User: The target is kinase-associated lipoprotein B from Bacillales, possibly just one domain of it. Where does this nanobody sit on it?

Target sequence: MNHAGFTAGSLVRASYKTGEYIGEVVEQSSPAKAAVKILAVVKHPKQGNLHHPDNPDVAFFHQRRALSYQEIALMPIETIRPYQGSVPDYHQSLQQALEADMEEMRRTIRFAEKCLAELEQLKKEY

Starting nanobody: QVQLQESGGGLVQAGGSLRLSCAASGSNGVIKFMGWYRQAPGKQREFVAISYGGKTIYAGSVKGRFTISRDNAKNTVYLQMNSLEPEDTAVYYCNVLDGDDKYWGQGTQVTVSA

Modelled complex:
């Protein structure tokens, strides 16, 4: 793996838990992690219990916020890639990432409803 | 695991100074990344300063007025705030990055009157 592009000041795309961001490298803090300053949101973090994904009946269903503008977080090196391009406005990027995540959830709900309807029909035929 | 205790906030006149402290406990060793963020009412939390491995980064709005420092033996980070302006009024939060986790203090109020 070539990590030469991860010097201080480099623009990168990186993940923190289930969220994905555009940021600026502060420094590589260990062999496994680099400190990254957040400039924009690419993908909003997933909600719920990460230890029991897709289970709605967990004791505590966690709400997770995106990392804030210029927040510094330790990112796993394996998620860090050079970023070529303009950096979007943070607030606009956050709203767009949130809306995309909501649309994905709505699609999943529609799919599950259709699957259930087909199974209910089959139950009538068996 | 890591617990943060902030202190040093208060009311001060414009042009004045305050010194914030944040002591970290529960860590196994020296914490490399210790810093400060702030949040004014109705605004998003914003970066102020971070200390890491003898290095510092400041937000542009505070550079030259604020100084971050630390005492590694006590795992304590300080923020010396000079030439305070009403726009510096906010709750100031200590932040620590340790291993896979980040930790936030409960915040200390800084109010700068004209």
């Amino acid at each position: 793996m070539n990590h030469a592009g991860f010097t201080a000041g480099s623009l990168v795309r990186a993940s923190y838990k289930t969220g994905e961001y555009i940021g600026e490298v502060v420094e590589q803090s260990s062999p496994a992690k680099a400190a990254v300053k957040i400039l924009a949101v690419v993908k909003h973090p997933k909600q719920g219990n990460l230890h029991h994904p897709d289970n709605p009946d967990v004791a505590f269903f966690h709400q997770r916020r995106a990392l804030s503008y210029q927040e510094i977080a330790l990112m796993p090196i394996e998620t860090i890639r050079p970023y070529q391009g303009s950096v979007p406005d943070y607030h606009q990027s956050l709203q767009q990432a949130l809306e995309a995540d909501m649309e994905e959830m709505r699609r999943t709900i529609r799919f599950a409803e259709k699957c259930l309807a087909e199974l209910e029909q089959l139950k009538k035929e068996y | 695991q890591v617990q943060l205790q902030e202190s040093g906030g208060g009311l001060v006149q414009a042009g004045g100074s305050l010194r914030l402290s944040c002591a970290a406990s529960g860590s196994n060793g020296v914490i490399k990344f210790m810093g400060w963020y702030r949040q004014a009412p109705g605004k998003q939390r914003e970066f102020v300063a971070i200390s890491y491995g003898g290095k510092t980064i400041y937000a542009g709005s505070v550079k030259g007025r604020f100084t971050i420092s630390r005492d590694n033996a006590k795992n304590t980070v300080y923020l010396q705030m000079n030439s305070l302006e009403p726009e510096d009024t906010a709750v100031y939060y200590c932040n620590v990055l340790d291993g896979d986790d980040k930790y936030w203090g409960q915040g200390t109020q800084v109010t700068v009157s004209a």

Advisor: It sits across several strands and their adjoining loops, where the target's nonpolar V26, A35, I72 and L74 lie among charged E27, K33 and E71. All structures and binding effects here are computed, not measured. Numbering is sequential along each chain and follows no antibody scheme.

User: What does the nanobody substitution Y52→N do?

Advisor: Y52, in CDR2, rests against the target's V26 and E27. Asparagine is predicted to diminish binding sharply, and no reliable pose emerges. Its small polar side chain probably cannot cover the surface that the ring does.

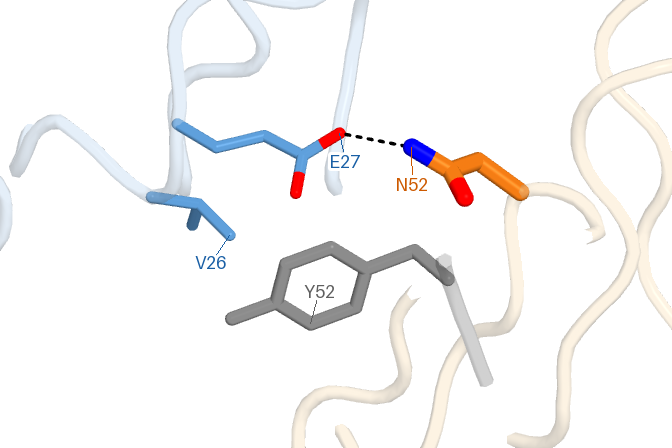
Y52→N, with the old side chain in gray, the new one in orange and target residues V26 and E27 in blue. Here and below, any dashes link polar atoms that lie close in one sampled model; a bond that most other predictions lack is treated as absent in the text.

User: And K102→H?

Advisor: K102, in CDR3, lies against target Y16 and forms a salt bridge with E71. This substitution is predicted to diminish binding greatly. The nanobody's placement becomes uncertain, so a poor fit of the short, rigid ring near Y16 is only a guess.

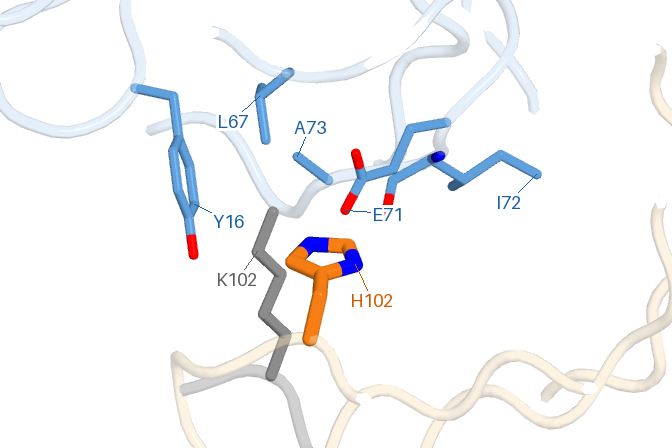
K102→H near target Y16 and E71.

User: How does L97→Y fare?

Advisor: L97, also in CDR3, contacts the target's I72 and L74. Predicted binding is much diminished, with no dependable model of the complex. Tyrosine may be too bulky for this nonpolar spot.

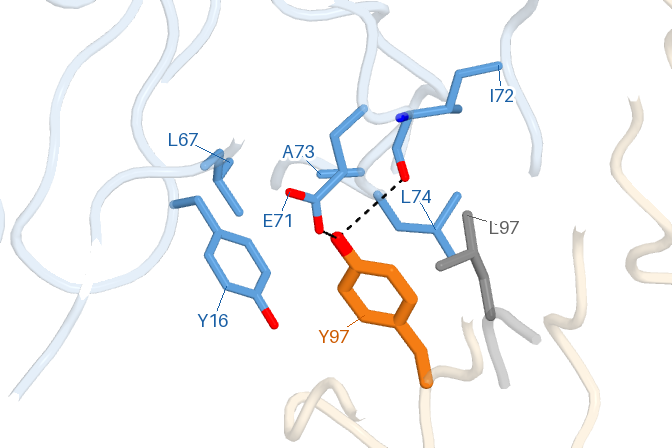
L97→Y beside target I72 and L74.

User: What about Y52→W + L97→I?

Advisor: The tyrosine covers target V26 and E27, and the leucine I72 and L74. The pair is predicted to diminish binding, though less severely than the earlier substitutions. W52 keeps both contacts and adds a hydrogen bond to E27, while I97 retains only L74. Nanobody K102 also gains packing against target E71 and a hydrogen bond to the I72 backbone. Losing the nonpolar contact with I72 may outweigh these gains, but either substitution could be responsible.

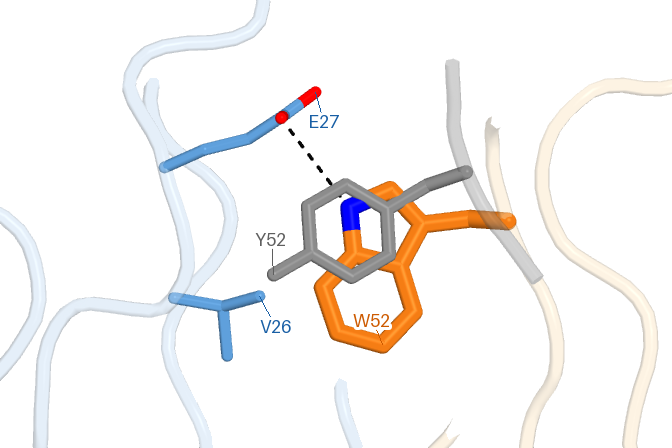
Y52→W with target V26 and E27.

User: What comes of Y52→N + D100→E?

Advisor: Besides the ring over target V26 and E27, this replaces CDR3's D100, which forms a salt bridge with target K33. Binding is predicted to diminish steeply, and the pose is unresolved. Y52→N does that alone, so the round says little about glutamate.

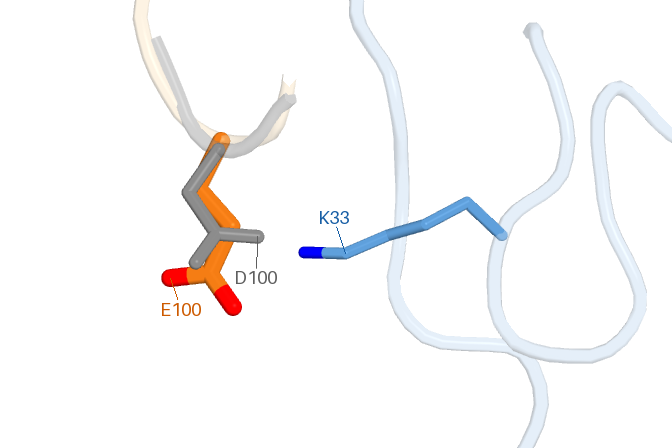
D100→E next to target K33.

User: And F33→L + Y52→F?

Advisor: F33, in CDR1, touches the target's S29, A35 and L74, while Y52 meets V26 and E27. Although conservative, these substitutions are predicted to diminish binding greatly. No trustworthy contacts are available to show whether the missing ring at 33 or the missing hydroxyl at 52 matters more.

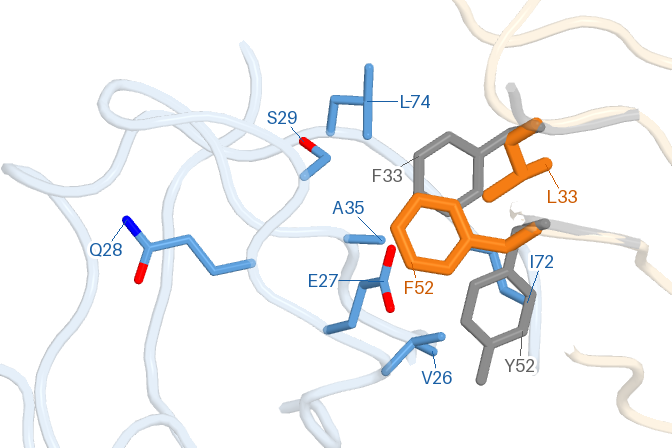
F33→L + Y52→F laid onto the earlier design's pose, with target V26, E27, S29, A35 and L74.

User: What happens with K55→I + G99→A?

Advisor: K55, in CDR2, pairs with target E27, and G99, in CDR3, just grazes target L74. Together the substitutions are predicted to diminish binding heavily, leaving no convincing pose. Isoleucine may suit the acidic neighbor poorly, or alanine may alter the loop, but the effects cannot be separated.

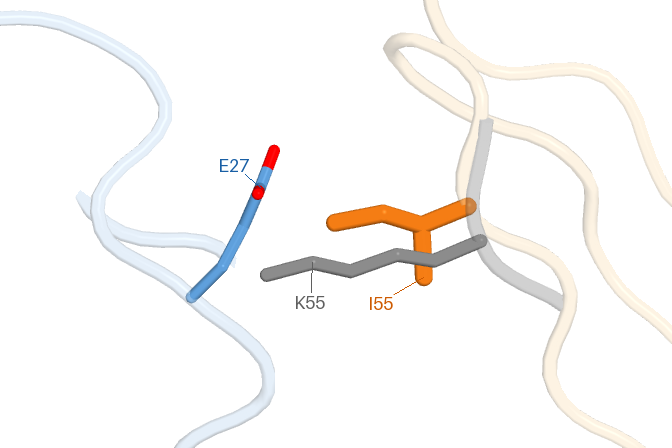
K55→I beside target E27.

User: How about K32→Y + L97→K?

Advisor: K32, in CDR1, makes another salt bridge to target E27, and L97 sits on I72 and L74. Modelled binding diminishes drastically, and the nanobody cannot be placed reliably. Removing a charge from beside its partner while putting one on a nonpolar patch is plausibly costly at both sites.

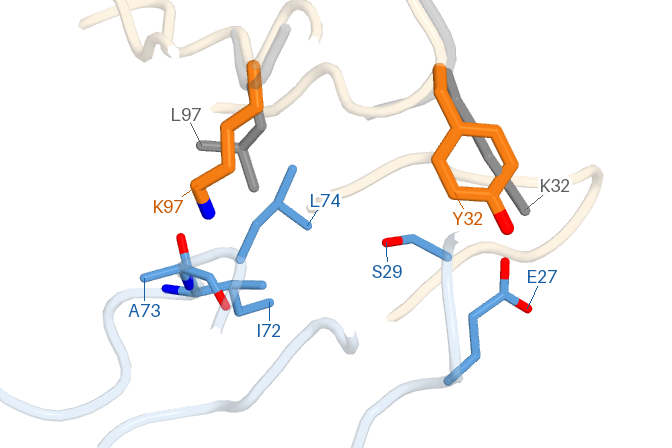
K32→Y + L97→K superimposed on the earlier design's pose, near target E27, I72 and L74.

User: What does K32→H + Y52→D give?

Advisor: Both original residues contact target E27, with Y52 also reaching V26. The combination is predicted to diminish binding severely. There is no credible pose to inspect, but histidine is mostly neutral and aspartate is negative, so attraction to E27 may turn into repulsion.

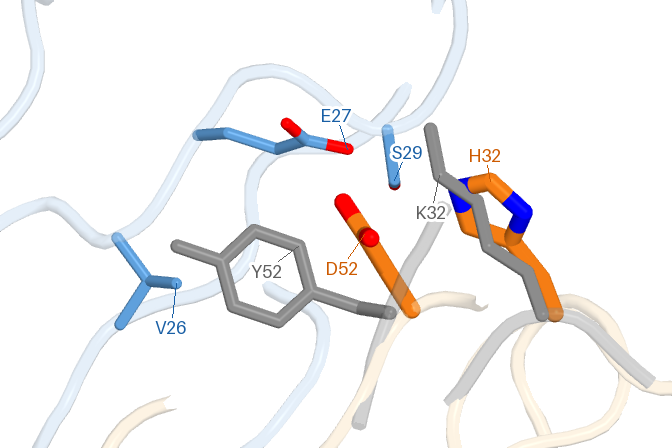
K32→H + Y52→D overlaid on the earlier design's pose, with target V26, E27 and S29.

User: And Y52→V + G99→K?

Advisor: Y52 lies over target V26 and E27, while G99 only brushes L74. Here too, predicted binding is far diminished and the arrangement uncertain. Valine probably lacks the ring's reach, although the lysine may contribute.

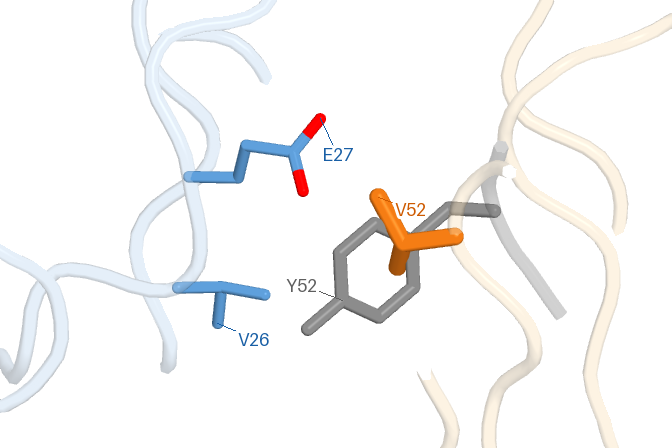
Y52→V near target V26 and E27.

User: What about Y52→R + L97→F?

Advisor: These replace the tyrosine against target V26 and E27 and the leucine against I72 and L74. They are predicted to diminish binding strongly, without a well-defined complex. Arginine could in principle pair with E27, but it may cover V26 poorly, and phenylalanine may crowd the leucine's site.

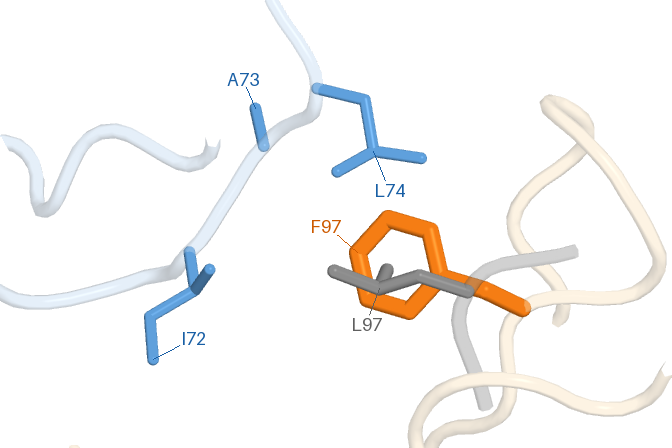
L97→F with target I72, A73 and L74.

User: How does I57→Y turn out?

Advisor: I57, in CDR2, leans on target V26. Tyrosine is predicted to diminish binding by a wide margin. No firm pose results, perhaps because the ring needs more room than is available. The starting nanobody remains the best design so far.

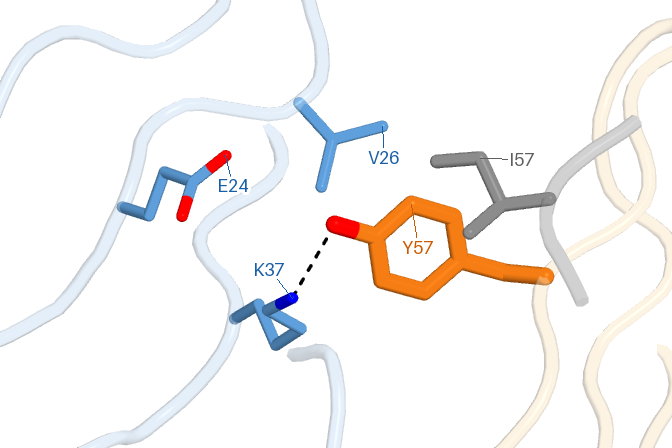
I57→Y among target E24, V26 and K37.

User: What does D98→H + K102→E do?

Advisor: D98, in CDR3, has no consistent target contact, while K102 touches target Y16 and pairs with E71. This round is predicted to boost binding, and both substitutions carry forward into the best design so far.

H98 still has no steady partner. E102 lies against target Y16 and L74, hydrogen bonding to Y16 and the L74 backbone. Other hydrogen bonds appear from the nanobody's R45 backbone to target S68, its G99 backbone to S29, and its D100 to S30. Meanwhile F33 leaves target L74, and the salt bridges from nanobody positions 55, 100 and 102 disappear. The new hydrogen bonds may more than repay those losses, though neither substitution is tested alone.

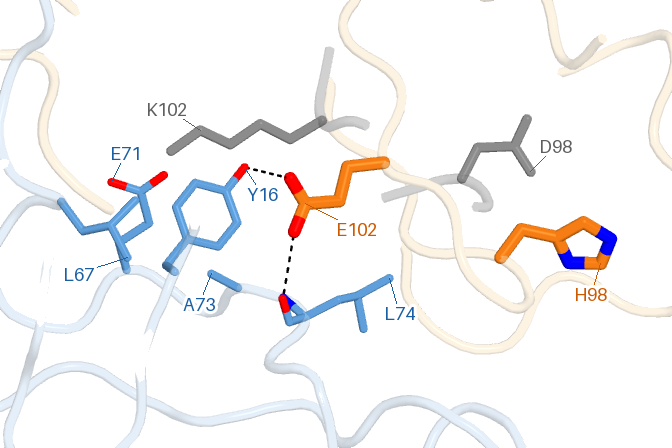
D98→H + K102→E with target Y16, E71 and L74.

User: On that design, what does L97→I do?

Advisor: L97 still rests on target I72 and L74. Its isomer is predicted to diminish binding sharply, so leucine stays. I97 touches both residues, but target S29 loses its contact with nanobody F33 and its hydrogen bond to the G99 backbone. Branching closer to the backbone may disturb how the loops sit.

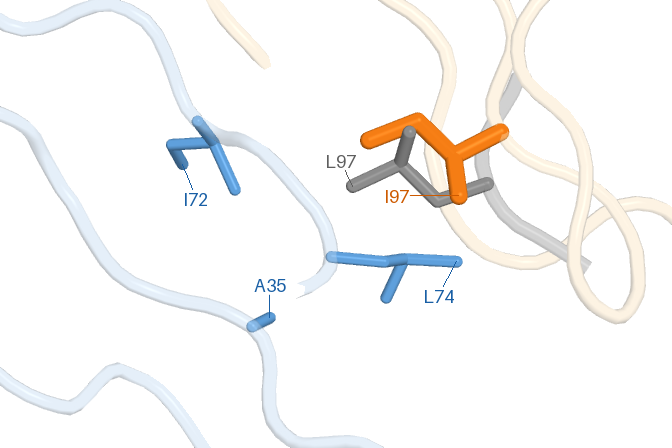
L97→I beside target A35, I72 and L74.

User: And G99→L + D100→V?

Advisor: G99's backbone hydrogen bonds to target S29. D100 hydrogen bonds to S30 and holds K33 through packing and a backbone hydrogen bond. Predicted binding gets a boost, making this the best design so far.

L99 only skims target S29, S30 and L74, while V100 keeps both K33 contacts but not the S30 bond. The pose shifts: nanobody F33 trades target S29 for V26 and I72, framework Y37 moves its hydrogen bond from the I72 backbone to E71, and R45 loses its bond to S68. Better nonpolar packing by F33 may explain the gain, which belongs to the substitutions jointly.

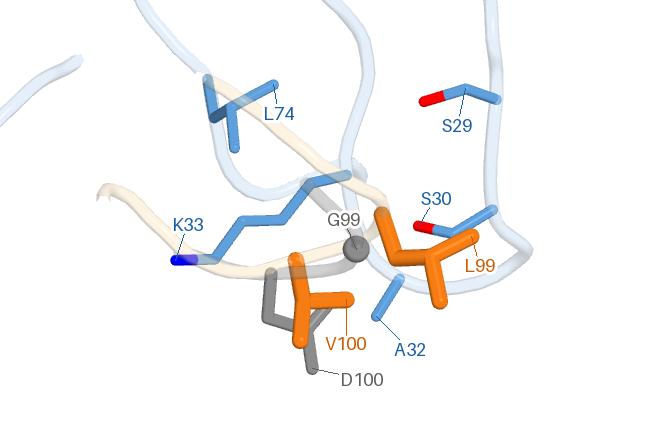
G99→L + D100→V near target S29, S30, K33 and L74.

User: What happens with I57→N?

Advisor: In the current pose, I57 contacts target K37 and Q70. Asparagine is predicted to boost binding and is kept. It gives up K37, stays against Q70 and hydrogen bonds to that residue's backbone. A compact amide seems to satisfy a polar group that isoleucine cannot, without tyrosine's bulk.

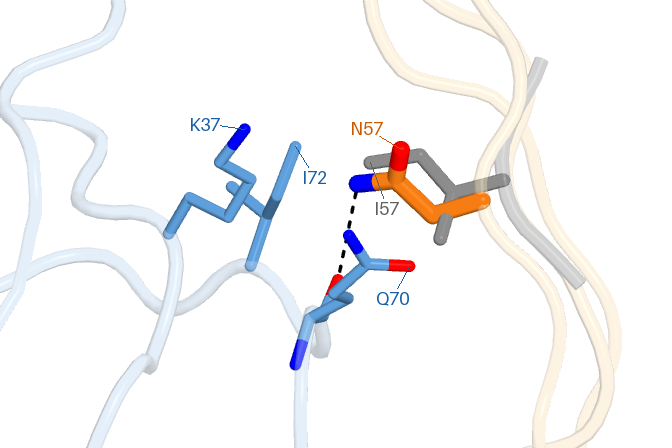
I57→N with target K37, Q70 and I72.

User: Which design is best overall?

Advisor: It carries I57→N + D98→H + G99→L + D100→V + K102→E. Together these are predicted to boost binding greatly over the start, with a confidently modelled interface.

Final sequence: QVQLQESGGGLVQAGGSLRLSCAASGSNGVIKFMGWYRQAPGKQREFVAISYGGKTNYAGSVKGRFTISRDNAKNTVYLQMNSLEPEDTAVYYCNVLHLVDEYWGQGTQVTVSA

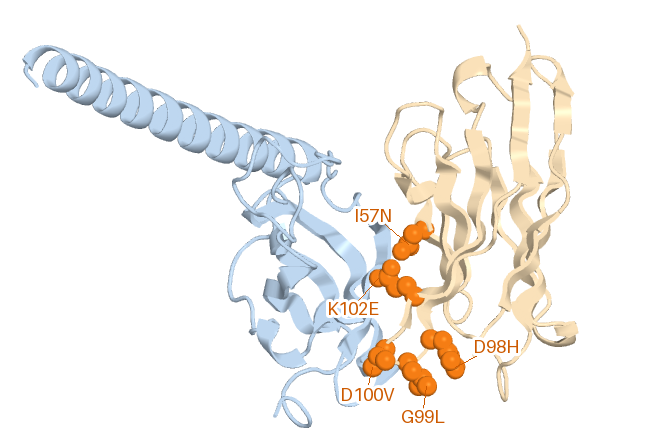
The whole final complex, with the target pale blue, the nanobody pale orange and side chains that differ from the start as orange spheres.

User: So what does this target want from a binder?

Advisor: The predictions favor a nonpolar core over the target's V26, A35, I72 and L74, supplied by the nanobody's aromatic F33 and Y52 and aliphatic I50 and L97. The framework extends the interface, with Y37 on target E71, F47 on S68, Q70 and E71, and Q44 on Q63 and R65, although no round probes those positions.

Around that core, the favored design keeps a positive K32 by target E27, a small polar N57 at the Q70 backbone, and E102 hydrogen bonding to Y16. Nonpolar L99 and V100 fit in CDR3, where the final model shows backbone hydrogen bonds to target S29 and K33. Support for the CDR3 substitutions comes only in pairs, and several starting salt bridges appear dispensable.

The predictions argue against tyrosine at nanobody position 57, histidine at 102, and tyrosine or even isoleucine at 97. They also favor leaving Y52 alone: every design that replaces it fares worse, though only asparagine is tested singly.